Designing an antibody against TatB from a Clostridiaceae bacterium

The target is the preprotein translocase subunit TatB from a Clostridiaceae bacterium, or possibly one domain of it. The binder is an antibody Fv, with its heavy and light chains each numbered sequentially. All the structures and outcomes here come from computation, and none from a laboratory experiment.

Target sequence: MKQLNACGLSCPEPVLMVRNAVASGAETIEVKVDDPTPRENIIRFAENKGFKVSETQEDGVFVLMLTR

Starting design: VH: QVQLQQPGAELVQPGTSVRLSCKASGYTFTNYDIHWVKQRPGQGLEWIGEISPLLDLTNYNEKFKTKATLTVDKSSSTAYMQLSSLTSEDSAVYYCTRDSESTLAFAYWGQGTLVTVSA VL: DIQMTQSPASLSASVGETVTITCRASGNIDGFLAWYQQKQGKSPQLLVYNTKPYNDGVPSRFSGSESGTQYSLKINSLQPEDFGSYYCQHPGVPPYTFGSGTKLELK

In silico complex, binder last:
């Protein structure tokens, strides 16, 4: 499982981190973001790449689990 | 250095199909998606679709879903686009392109293939 | 789907002038916007991503700006090599929509 922390990062870094993990062949990715905008962008990107997305939230941090 | 090599021109007849090639070099082919873009003479750019060689996954602009078919040959690092049922509306330059290492924008472009559909 | 409205469609200017081209997104794209330059007969080239030149090879006279859903490309002190067509694009997710383009011509 690939684990990414994109909290505190601004566009485009959160999506780019996920894009690079996908490009490296990761099939399960956990990514943390602290803002709704990168959250939405990551979900759209991941679903476009055939990943299923599940989400939990801890203390204002979105935890996205991307699986394919 | 990243290169995307395309044939310069194709002259084809209406109602037929054509397969355009895009040979990639200078990077690991499966690490990046290939995008295809249409440009009619004197007109703007239209995104046709993308193919992920790693994921064996395609996404198409709805406008081109029945017109274009994207495939890859991983062993030759070549992407292909087949255009079917050609009409004069398909006469255009077709580019293949790849995103950059550091952005999601299209940083590397082939020279384009001019497709001319003659009556 | 996000639509990109680019203006003007054409623009005439002299060498040394400063020009601005705009692109408005139909929704929030949060800075996921690229600018391309295309010289006649050539492939598009990535020029600006968000508000900055893409790399050190892009002259510093090119810059971008963002205000809400409106994005601008500014070219300070035009040079002869800057004439051609310019396109904006939202590149983050499909359908990766391009603006309709701006043709920048020598007056």
């Amino acid at each position: 499982m690939k684990q990414l922390n994109a909290c505190g990062l601004s566009c485009p870094e959160p999506v780019l981190m996920v894009r690079n993990a996908v490009a490296s062949g990761a099939e399960t990715i956990e990514v943390k973001v602290d803002d709704p905008t990168p959250r939405e962008n990551i979900i759209r990107f991941a679903e476009n790449k055939g990943f299923k997305v599940s989400e939990t939230q801890e203390d204002g941090v979105f935890v996205l689990m991307l699986t394919r | 250095q990243v290169q995307l090599q395309q044939p310069g021109a194709e002259l084809v007849q209406p109602g037929t199909s054509v397969r355009l090639s895009c040979k990639a070099s200078g990077y690991t082919f499966t690490n990046y998606d290939i995008h295809w873009v249409k440009q009619r003479p004197g007109q703007g750019l239209e995104w046709i679709g993308e193919i992920s060689p790693l994921l064996d996954l395609t996404n198409y602009n709805e406008k081109f879903k029945t017109k274009a078919t994207l495939t890859v040959d991983k062993s030759s690092s070549t992407a292909y686009m087949q255009l079917s049922s050609l009409t004069s509306e398909d006469s255009a330059v077709y580019y293949c392109t790849r995103d950059s290492e550091s952005t999601l924008a299209f940083a590397y472009w082939g020279q384009g293939t001019l497709v001319t559909v003659s009556a | 789907d996000i639509q990109m409205t680019q203006s003007p469609a054409s623009l005439s200017a002299s060498v040394g002038e400063t020009v601005t081209i705009t692109c408005r997104a139909s929704g929030n794209i949060d800075g996921f916007l690229a600018w391309y330059q295309q010289k006649q007969g050539k492939s598009p080239q990535l020029l600006v991503y968000n508000t900055k030149p893409y790399n050190d090879g892009v002259p510093s006279r090119f810059s971008g700006s963002e205000s809400g859903t409106q994005y601008s490309l500014k070219i300070n002190s035009l040079q002869p090599e800057d004439f051609g067509s310019y396109y904006c694009q939202h590149p983050g997710v499909p359908p990766y929509t391009f603006g309709s383009g701006t043709k920048l011509e020598l007056k």

The site is mostly helical. One stretch of the target offers Val15, Arg19 and Ala23, and another offers Thr37, Asn41, Arg44, Asn48 and Lys49, with Pro12 in a loop and Arg68 on a strand. At the start, heavy Asp99 forms a salt bridge with target Arg19, while heavy Asp33 and Glu50 pair with target Lys49. Each variant is built on the best design so far, the working design, and compared with it.

True or false: with light Asp30→Asn + Pro94→Ile, the binder is predicted to bind less well than the starting design? False; it is predicted to bind better. In CDR-L1, Asp30 rests against target Thr37, whereas the neutral Asn30 packs against target Asn41 and hydrogen-bonds to it. In CDR-L3, Ile94 lies against target Asn48, as the proline does. Heavy Asn59 loses its bond to the Asn48 side chain, and light Val93 leaves target Arg44. The new amide pairing may help, but neither substitution can be credited alone. Both enter the working design.

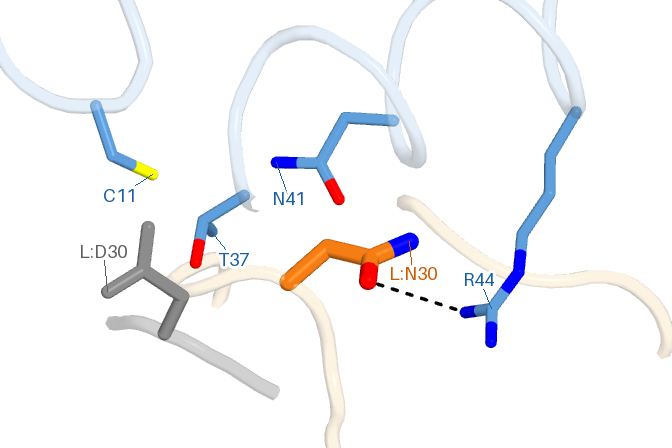
Light Asp30→Asn near target Thr37, Asn41 and Arg44, with the old side chain gray, the new one orange and target residues blue. Dashes in these pictures mark polar contacts in a single prediction; some don't hold up in repeat predictions, and the text doesn't count them.

Where does heavy Asp33→Glu stand relative to the working design? Far behind in predicted binding. Asp33, in CDR-H1, forms a salt bridge with target Lys49, and the variant yields no reliable model of the complex. Glutamate keeps the charge but adds a methylene, which suggests that reach matters as well as charge. Aspartate stays.

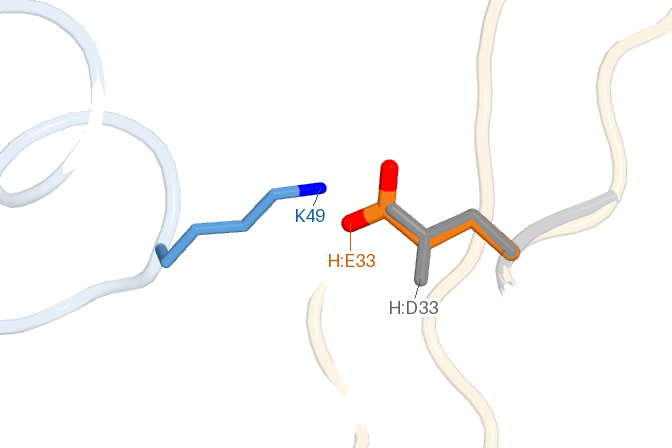
Heavy Asp33→Glu, laid onto the working design's pose, beside target Lys49.

Does heavy Leu54→Tyr + Ser102→Gly give the target a stronger partner? No, about an equivalent one, by prediction. In CDR-H2, Leu54 lies on target Ala23, and the larger tyrosine covers Val22 too. In CDR-H3, Ser102 only grazes target Leu16 and Arg19, and glycine grazes Pro12 and Leu16. Elsewhere, heavy Ser52 hydrogen-bonds to target Lys49, and light Asn28 and Val93 reach target Arg44. The added contacts bring no net gain, and the pair is not kept.

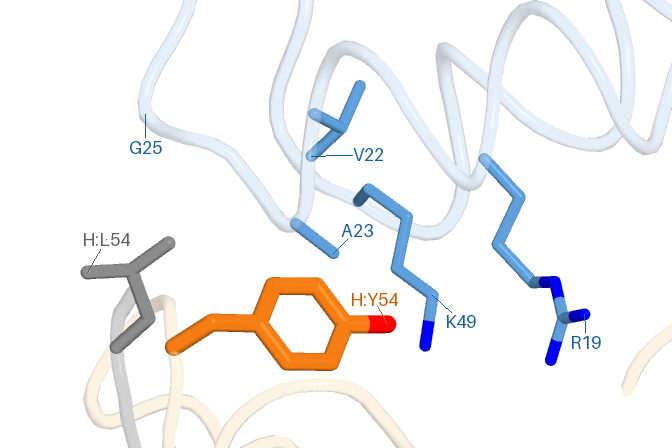
Heavy Leu54→Tyr near target Arg19, Val22 and Ala23.

True or false: heavy Leu55→Phe + Leu57→Ile weakens predicted binding? True, and by a wide margin. Both leucines belong to CDR-H2 and lie against target Lys49, with Leu55 also touching Val22 and Arg68. The long stems of lysine and arginine make good surfaces for aliphatic packing. With a ring at one position and an earlier branch at the other, the binder has no dependable placement. This variant cannot tell us which change is responsible, and both are dropped.

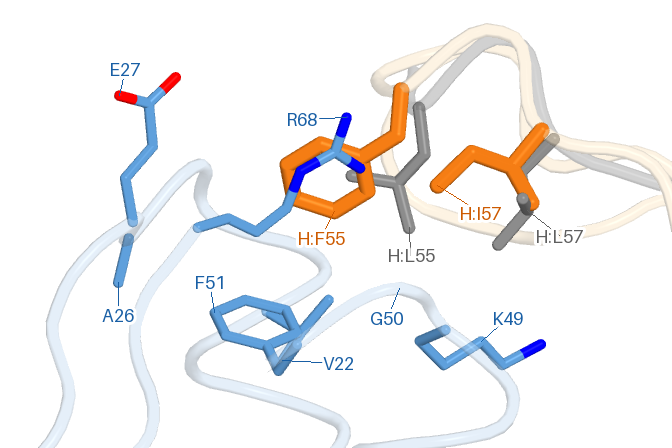
Heavy Leu55→Phe + Leu57→Ile near target Val22, Lys49 and Arg68.

How does heavy Leu55→Tyr + Ser100→Trp compare with the working design? Its predicted binding falls far behind. Leu55 nestles among target Val22, Lys49 and Arg68, while Ser100 in CDR-H3 hydrogen-bonds to target Arg19 through its backbone. The variant's pose is too uncertain to read new contacts from. Either bulky ring could be crowding the interface, and neither is carried forward.

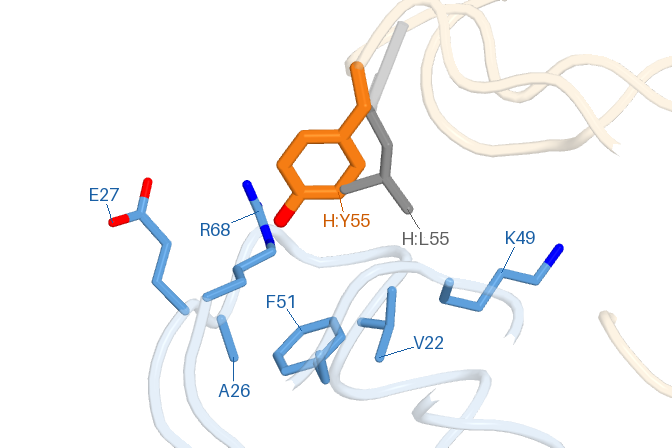
Heavy Leu55→Tyr, laid onto the working design's pose, near target Val22, Lys49 and Arg68.

Would heavy Asn31→Phe + light Phe32→Trp make a stronger partner? No, the prediction is for a far weaker one. Heavy Asn31, in CDR-H1, merely brushes target Ala23, but light Phe32, in CDR-L1, sits against target Cys11, Pro12 and Val15. No trustworthy complex emerges with the larger residues. Tryptophan may be too big for that nonpolar patch, though the heavy substitution could also be at fault. The working design is unchanged.

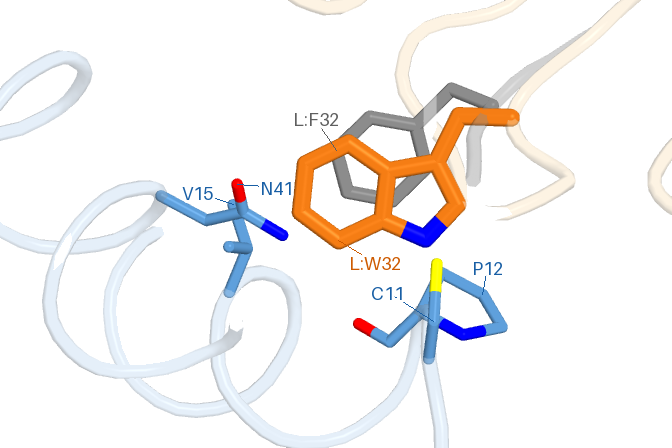
Light Phe32→Trp, laid onto the working design's pose, near target Cys11, Pro12, Val15 and Asn41.

True or false: with heavy Leu104→Ala, the binder is no longer expected to bind as well? True; it is expected to bind far less well. Leu104, in CDR-H3, packs against target Val15, and with alanine the model finds no convincing arrangement. A lone methyl group probably cannot reach across to this hydrophobic surface. Leucine remains.

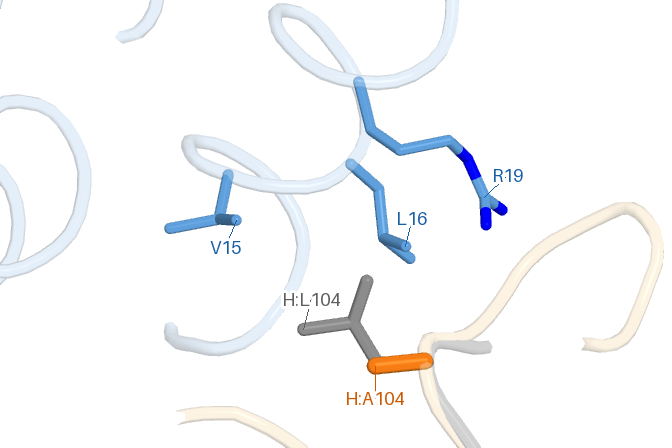
Heavy Leu104→Ala, laid onto the working design's pose, near target Val15, Leu16 and Arg19.

Where would you place light Ile94→Ser? Far behind the working design, as modelled. Ile94 rests against target Asn48, and the serine variant cannot be placed with confidence. A small polar residue might seem a natural partner for asparagine, yet this position appears to need the nonpolar bulk that proline and isoleucine supply. Isoleucine stays.

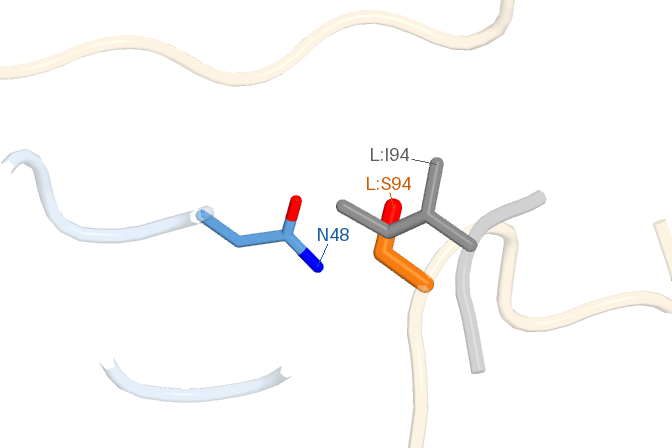
Light Ile94→Ser beside target Asn48.

Does the target gain a stronger partner from heavy Asn59→Asp? No, a much weaker one in the prediction. Asn59, in CDR-H2, hydrogen-bonds to the backbone of target Asn48, and the variant gives no reliable pose. Aspartate has nearly the same shape, but it is charged and lacks the amide's donor group. If the partner is a backbone carbonyl, aspartate would present oxygen to oxygen. It is not adopted.

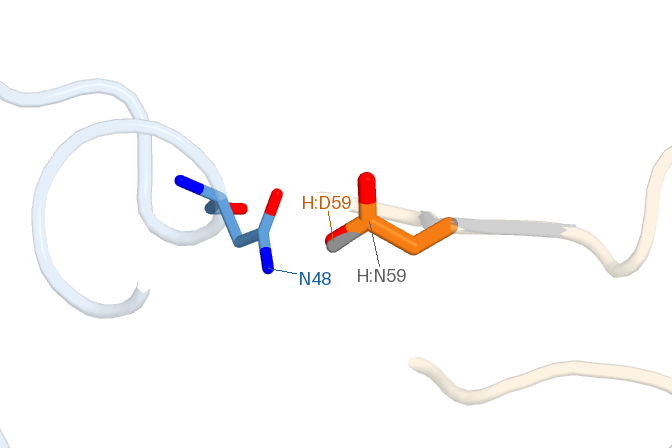
Heavy Asn59→Asp, laid onto the working design's pose, beside target Asn48.

True or false: heavy Leu104→Glu lowers predicted binding? True, and sharply. Leucine's contact with target Val15 gives way to a complex too uncertain to interpret. Glutamate might have been attracted to nearby target Arg19, but it would also put a charge against a hydrophobic surface. Together with the alanine result, this suggests the position needs both size and nonpolar character, so leucine is retained.

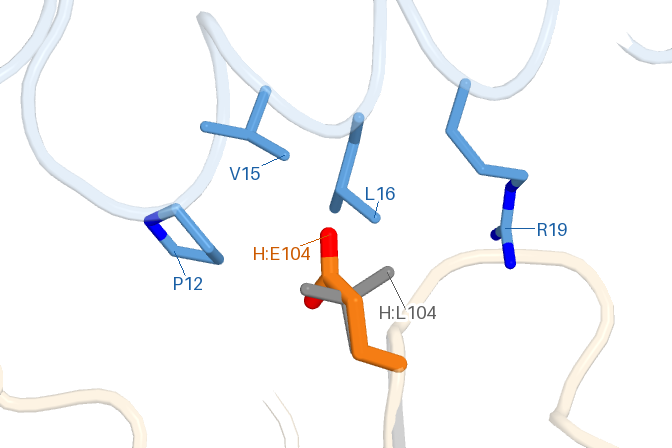
Heavy Leu104→Glu, laid onto the working design's pose, near target Val15, Leu16 and Arg19.

Where does heavy Leu55→Phe stand on its own? Far behind the working design in computed binding. Leucine fits against target Val22, Lys49 and Arg68, whereas phenylalanine again leaves the pose unresolved. This substitution is therefore enough to account for the earlier loss with Leu57→Ile, whose own effect remains unknown. Both leucine and phenylalanine are hydrophobic, so size or shape is the likely problem. Leucine stays.

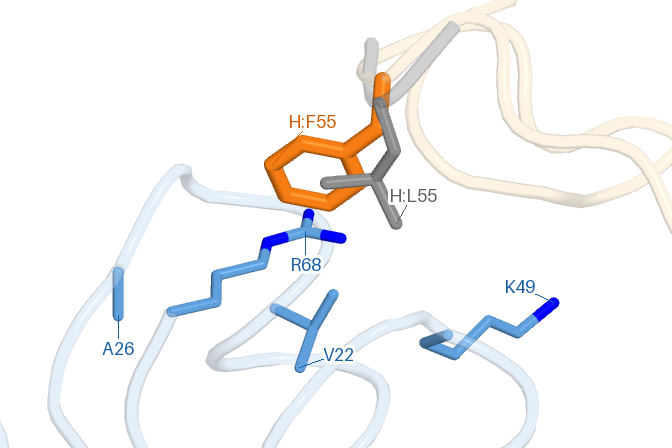
Heavy Leu55→Phe near target Val22, Lys49 and Arg68.

Is light Asn30→Tyr + Ile94→Thr a route to a stronger partner? No, to one predicted to be weaker. Tyr30 gives up asparagine's hydrogen bond to target Asn41, spreads over Thr37, Glu40, Asn41 and Arg44, and bonds to Glu40. Thr94 keeps the packing against target Asn48 and adds a hydrogen bond, while heavy Glu50, heavy Asn59 and light Tyr96 also gain bonds to that residue. The richer contacts do not explain the decline, and the two changes cannot be separated. Neither is kept.

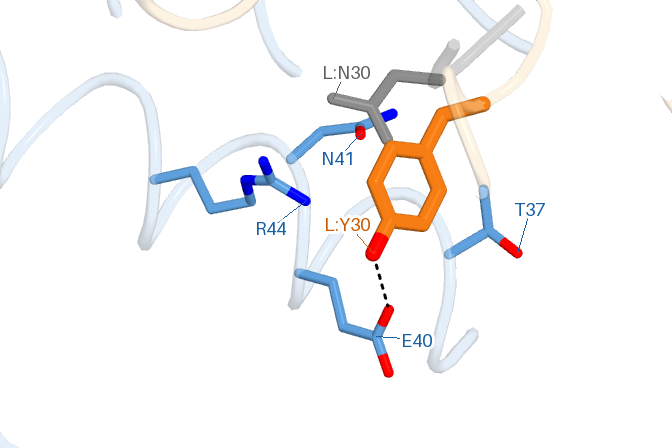
Light Asn30→Tyr near target Thr37, Glu40, Asn41 and Arg44.

True or false: with heavy Ser102→Glu, the binder loses ground? False; it is predicted to bind about as well. Serine skims target Leu16 and Arg19, and glutamate skims only Leu16, forming no salt bridge with the arginine. As the glycine variant also suggests, this position seems to contribute little. Serine remains.

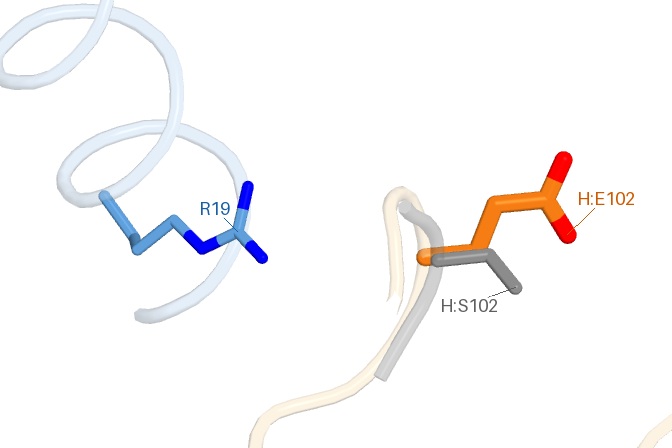
Heavy Ser102→Glu near target Arg19.

Where does light Gly31→Phe fall relative to the working design? Ahead of it in predicted binding. Neither glycine nor phenylalanine makes a consistent target contact from this CDR-L1 position. Nearby, the backbone of light Asn28 gains a hydrogen bond to target Arg44, and light Phe32 loses touch with target Cys11. The benefit may be indirect, since replacing a flexible glycine can restrict a loop's shape, but the contacts do not settle it. Phe31 joins the working design.

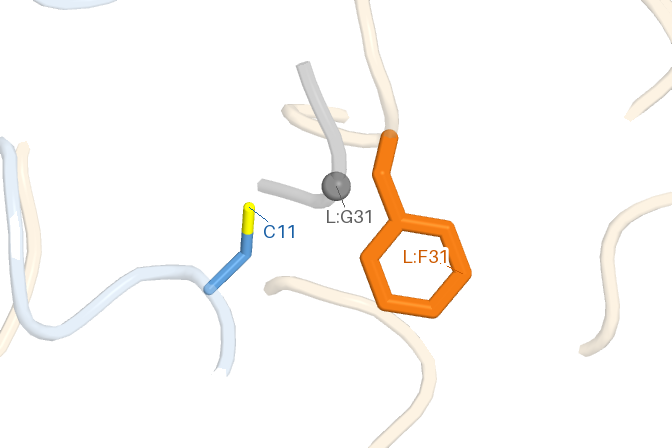
Light Gly31→Phe near target Cys11.

Does light Gly92→Asn offer the target a stronger partner? No, a roughly equal one, as computed. Gly92, in CDR-L3, makes only glancing contact with target Asn48. Asparagine comes near target Asn41 and Arg44 as well, but just as faintly. There appears to be room for the amide without a firm interaction to reward it, and glycine is kept.

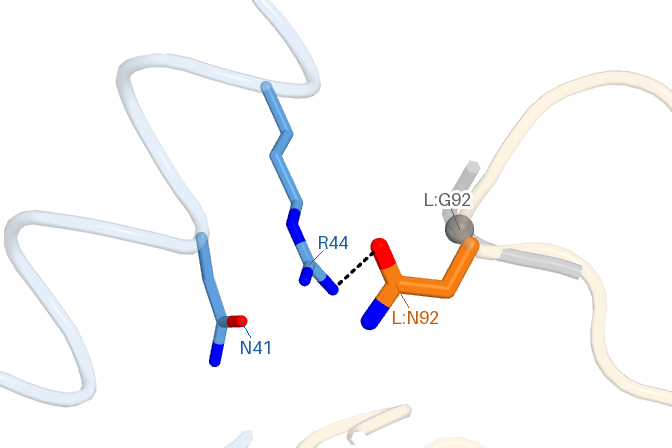
Light Gly92→Asn near target Asn41 and Arg44.

True or false: heavy Leu55→Tyr, made alone, is predicted to bind less well than the working design? True, far less well. Here Leu55 packs against target Lys49 and Arg68, and its backbone hydrogen-bonds to Arg68. Tyrosine retains only the packing on Arg68, and light Asn28 loses its bond to target Arg44. Every variant with a ring at this position fares badly, which suggests that the space suits leucine's smaller, branched shape. Tyrosine is set aside.

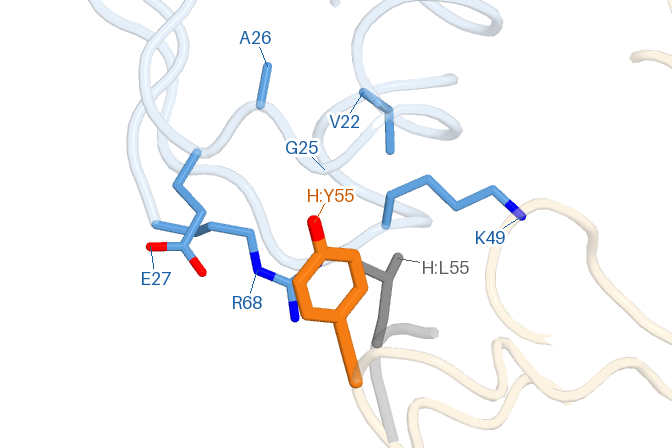
Heavy Leu55→Tyr near target Val22, Lys49 and Arg68.

How does light Phe32→Leu stand against the working design? Far ahead in predicted binding. Leucine touches the same target residues as phenylalanine: Pro12, Val15 and Asn41. The new contacts arise around it. Light Phe31 now packs against target Thr37, and the backbones of light Asn30 and Gly92 hydrogen-bond to target Asn41 and Asn48, respectively. The smaller side chain plausibly lets both loops settle closer while still covering the nonpolar patch. Leu32 is carried forward.

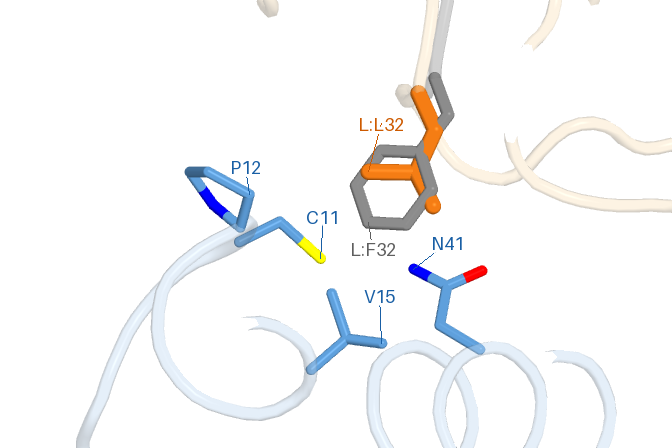
Light Phe32→Leu near target Cys11, Pro12, Val15 and Asn41.

That variant is the best design overall. It carries light Asp30→Asn + Gly31→Phe + Phe32→Leu + Pro94→Ile with the heavy chain unchanged. It is predicted to bind far better than the start, and its interface is modelled with confidence.

Final design: VH: QVQLQQPGAELVQPGTSVRLSCKASGYTFTNYDIHWVKQRPGQGLEWIGEISPLLDLTNYNEKFKTKATLTVDKSSSTAYMQLSSLTSEDSAVYYCTRDSESTLAFAYWGQGTLVTVSA VL: DIQMTQSPASLSASVGETVTITCRASGNINFLLAWYQQKQGKSPQLLVYNTKPYNDGVPSRFSGSESGTQYSLKINSLQPEDFGSYYCQHPGVIPYTFGSGTKLELK

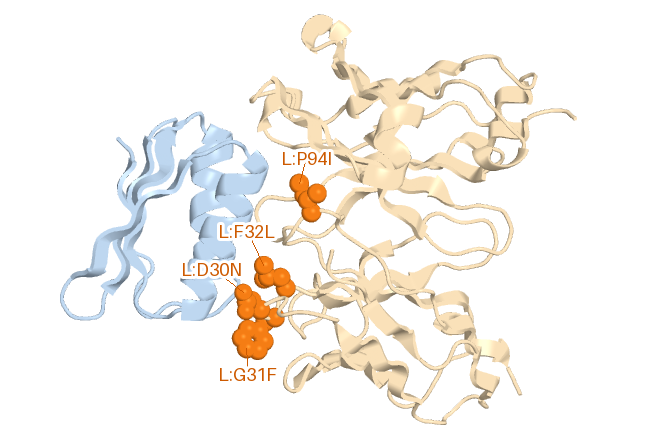
The whole final complex, with the target pale blue, the binder pale orange and the side chains that differ from the start as orange spheres.

So what does this target want from a binder? On the heavy chain, the predictions favor acidic partners for its basic residues: the short Asp33, alongside Glu50, at target Lys49, and Asp99 at target Arg19, though Glu50 and Asp99 are never varied. They favor Leu55 against target Val22, Lys49 and Arg68, Leu104 against target Val15 and its neighbors, and the neutral amide of Asn59 at the backbone of target Asn48.

On the light chain, they favor a compact Leu32 over target Pro12 and Val15, and Phe31, which in the final model lies against target Cys11 and Thr37. They also favor Asn30 at target Asn41 together with a nonpolar Ile94 at target Asn48, a gain seen only as a pair.

The predictions argue against rings at heavy 55, a longer acid at heavy 33, an acid at heavy 59, alanine or glutamate at heavy 104, and serine at light 94. The changes tried at heavy 54, heavy 102 and light 92 make little difference. Across this site, a close fit appears to count for more than extra bulk or extra contacts.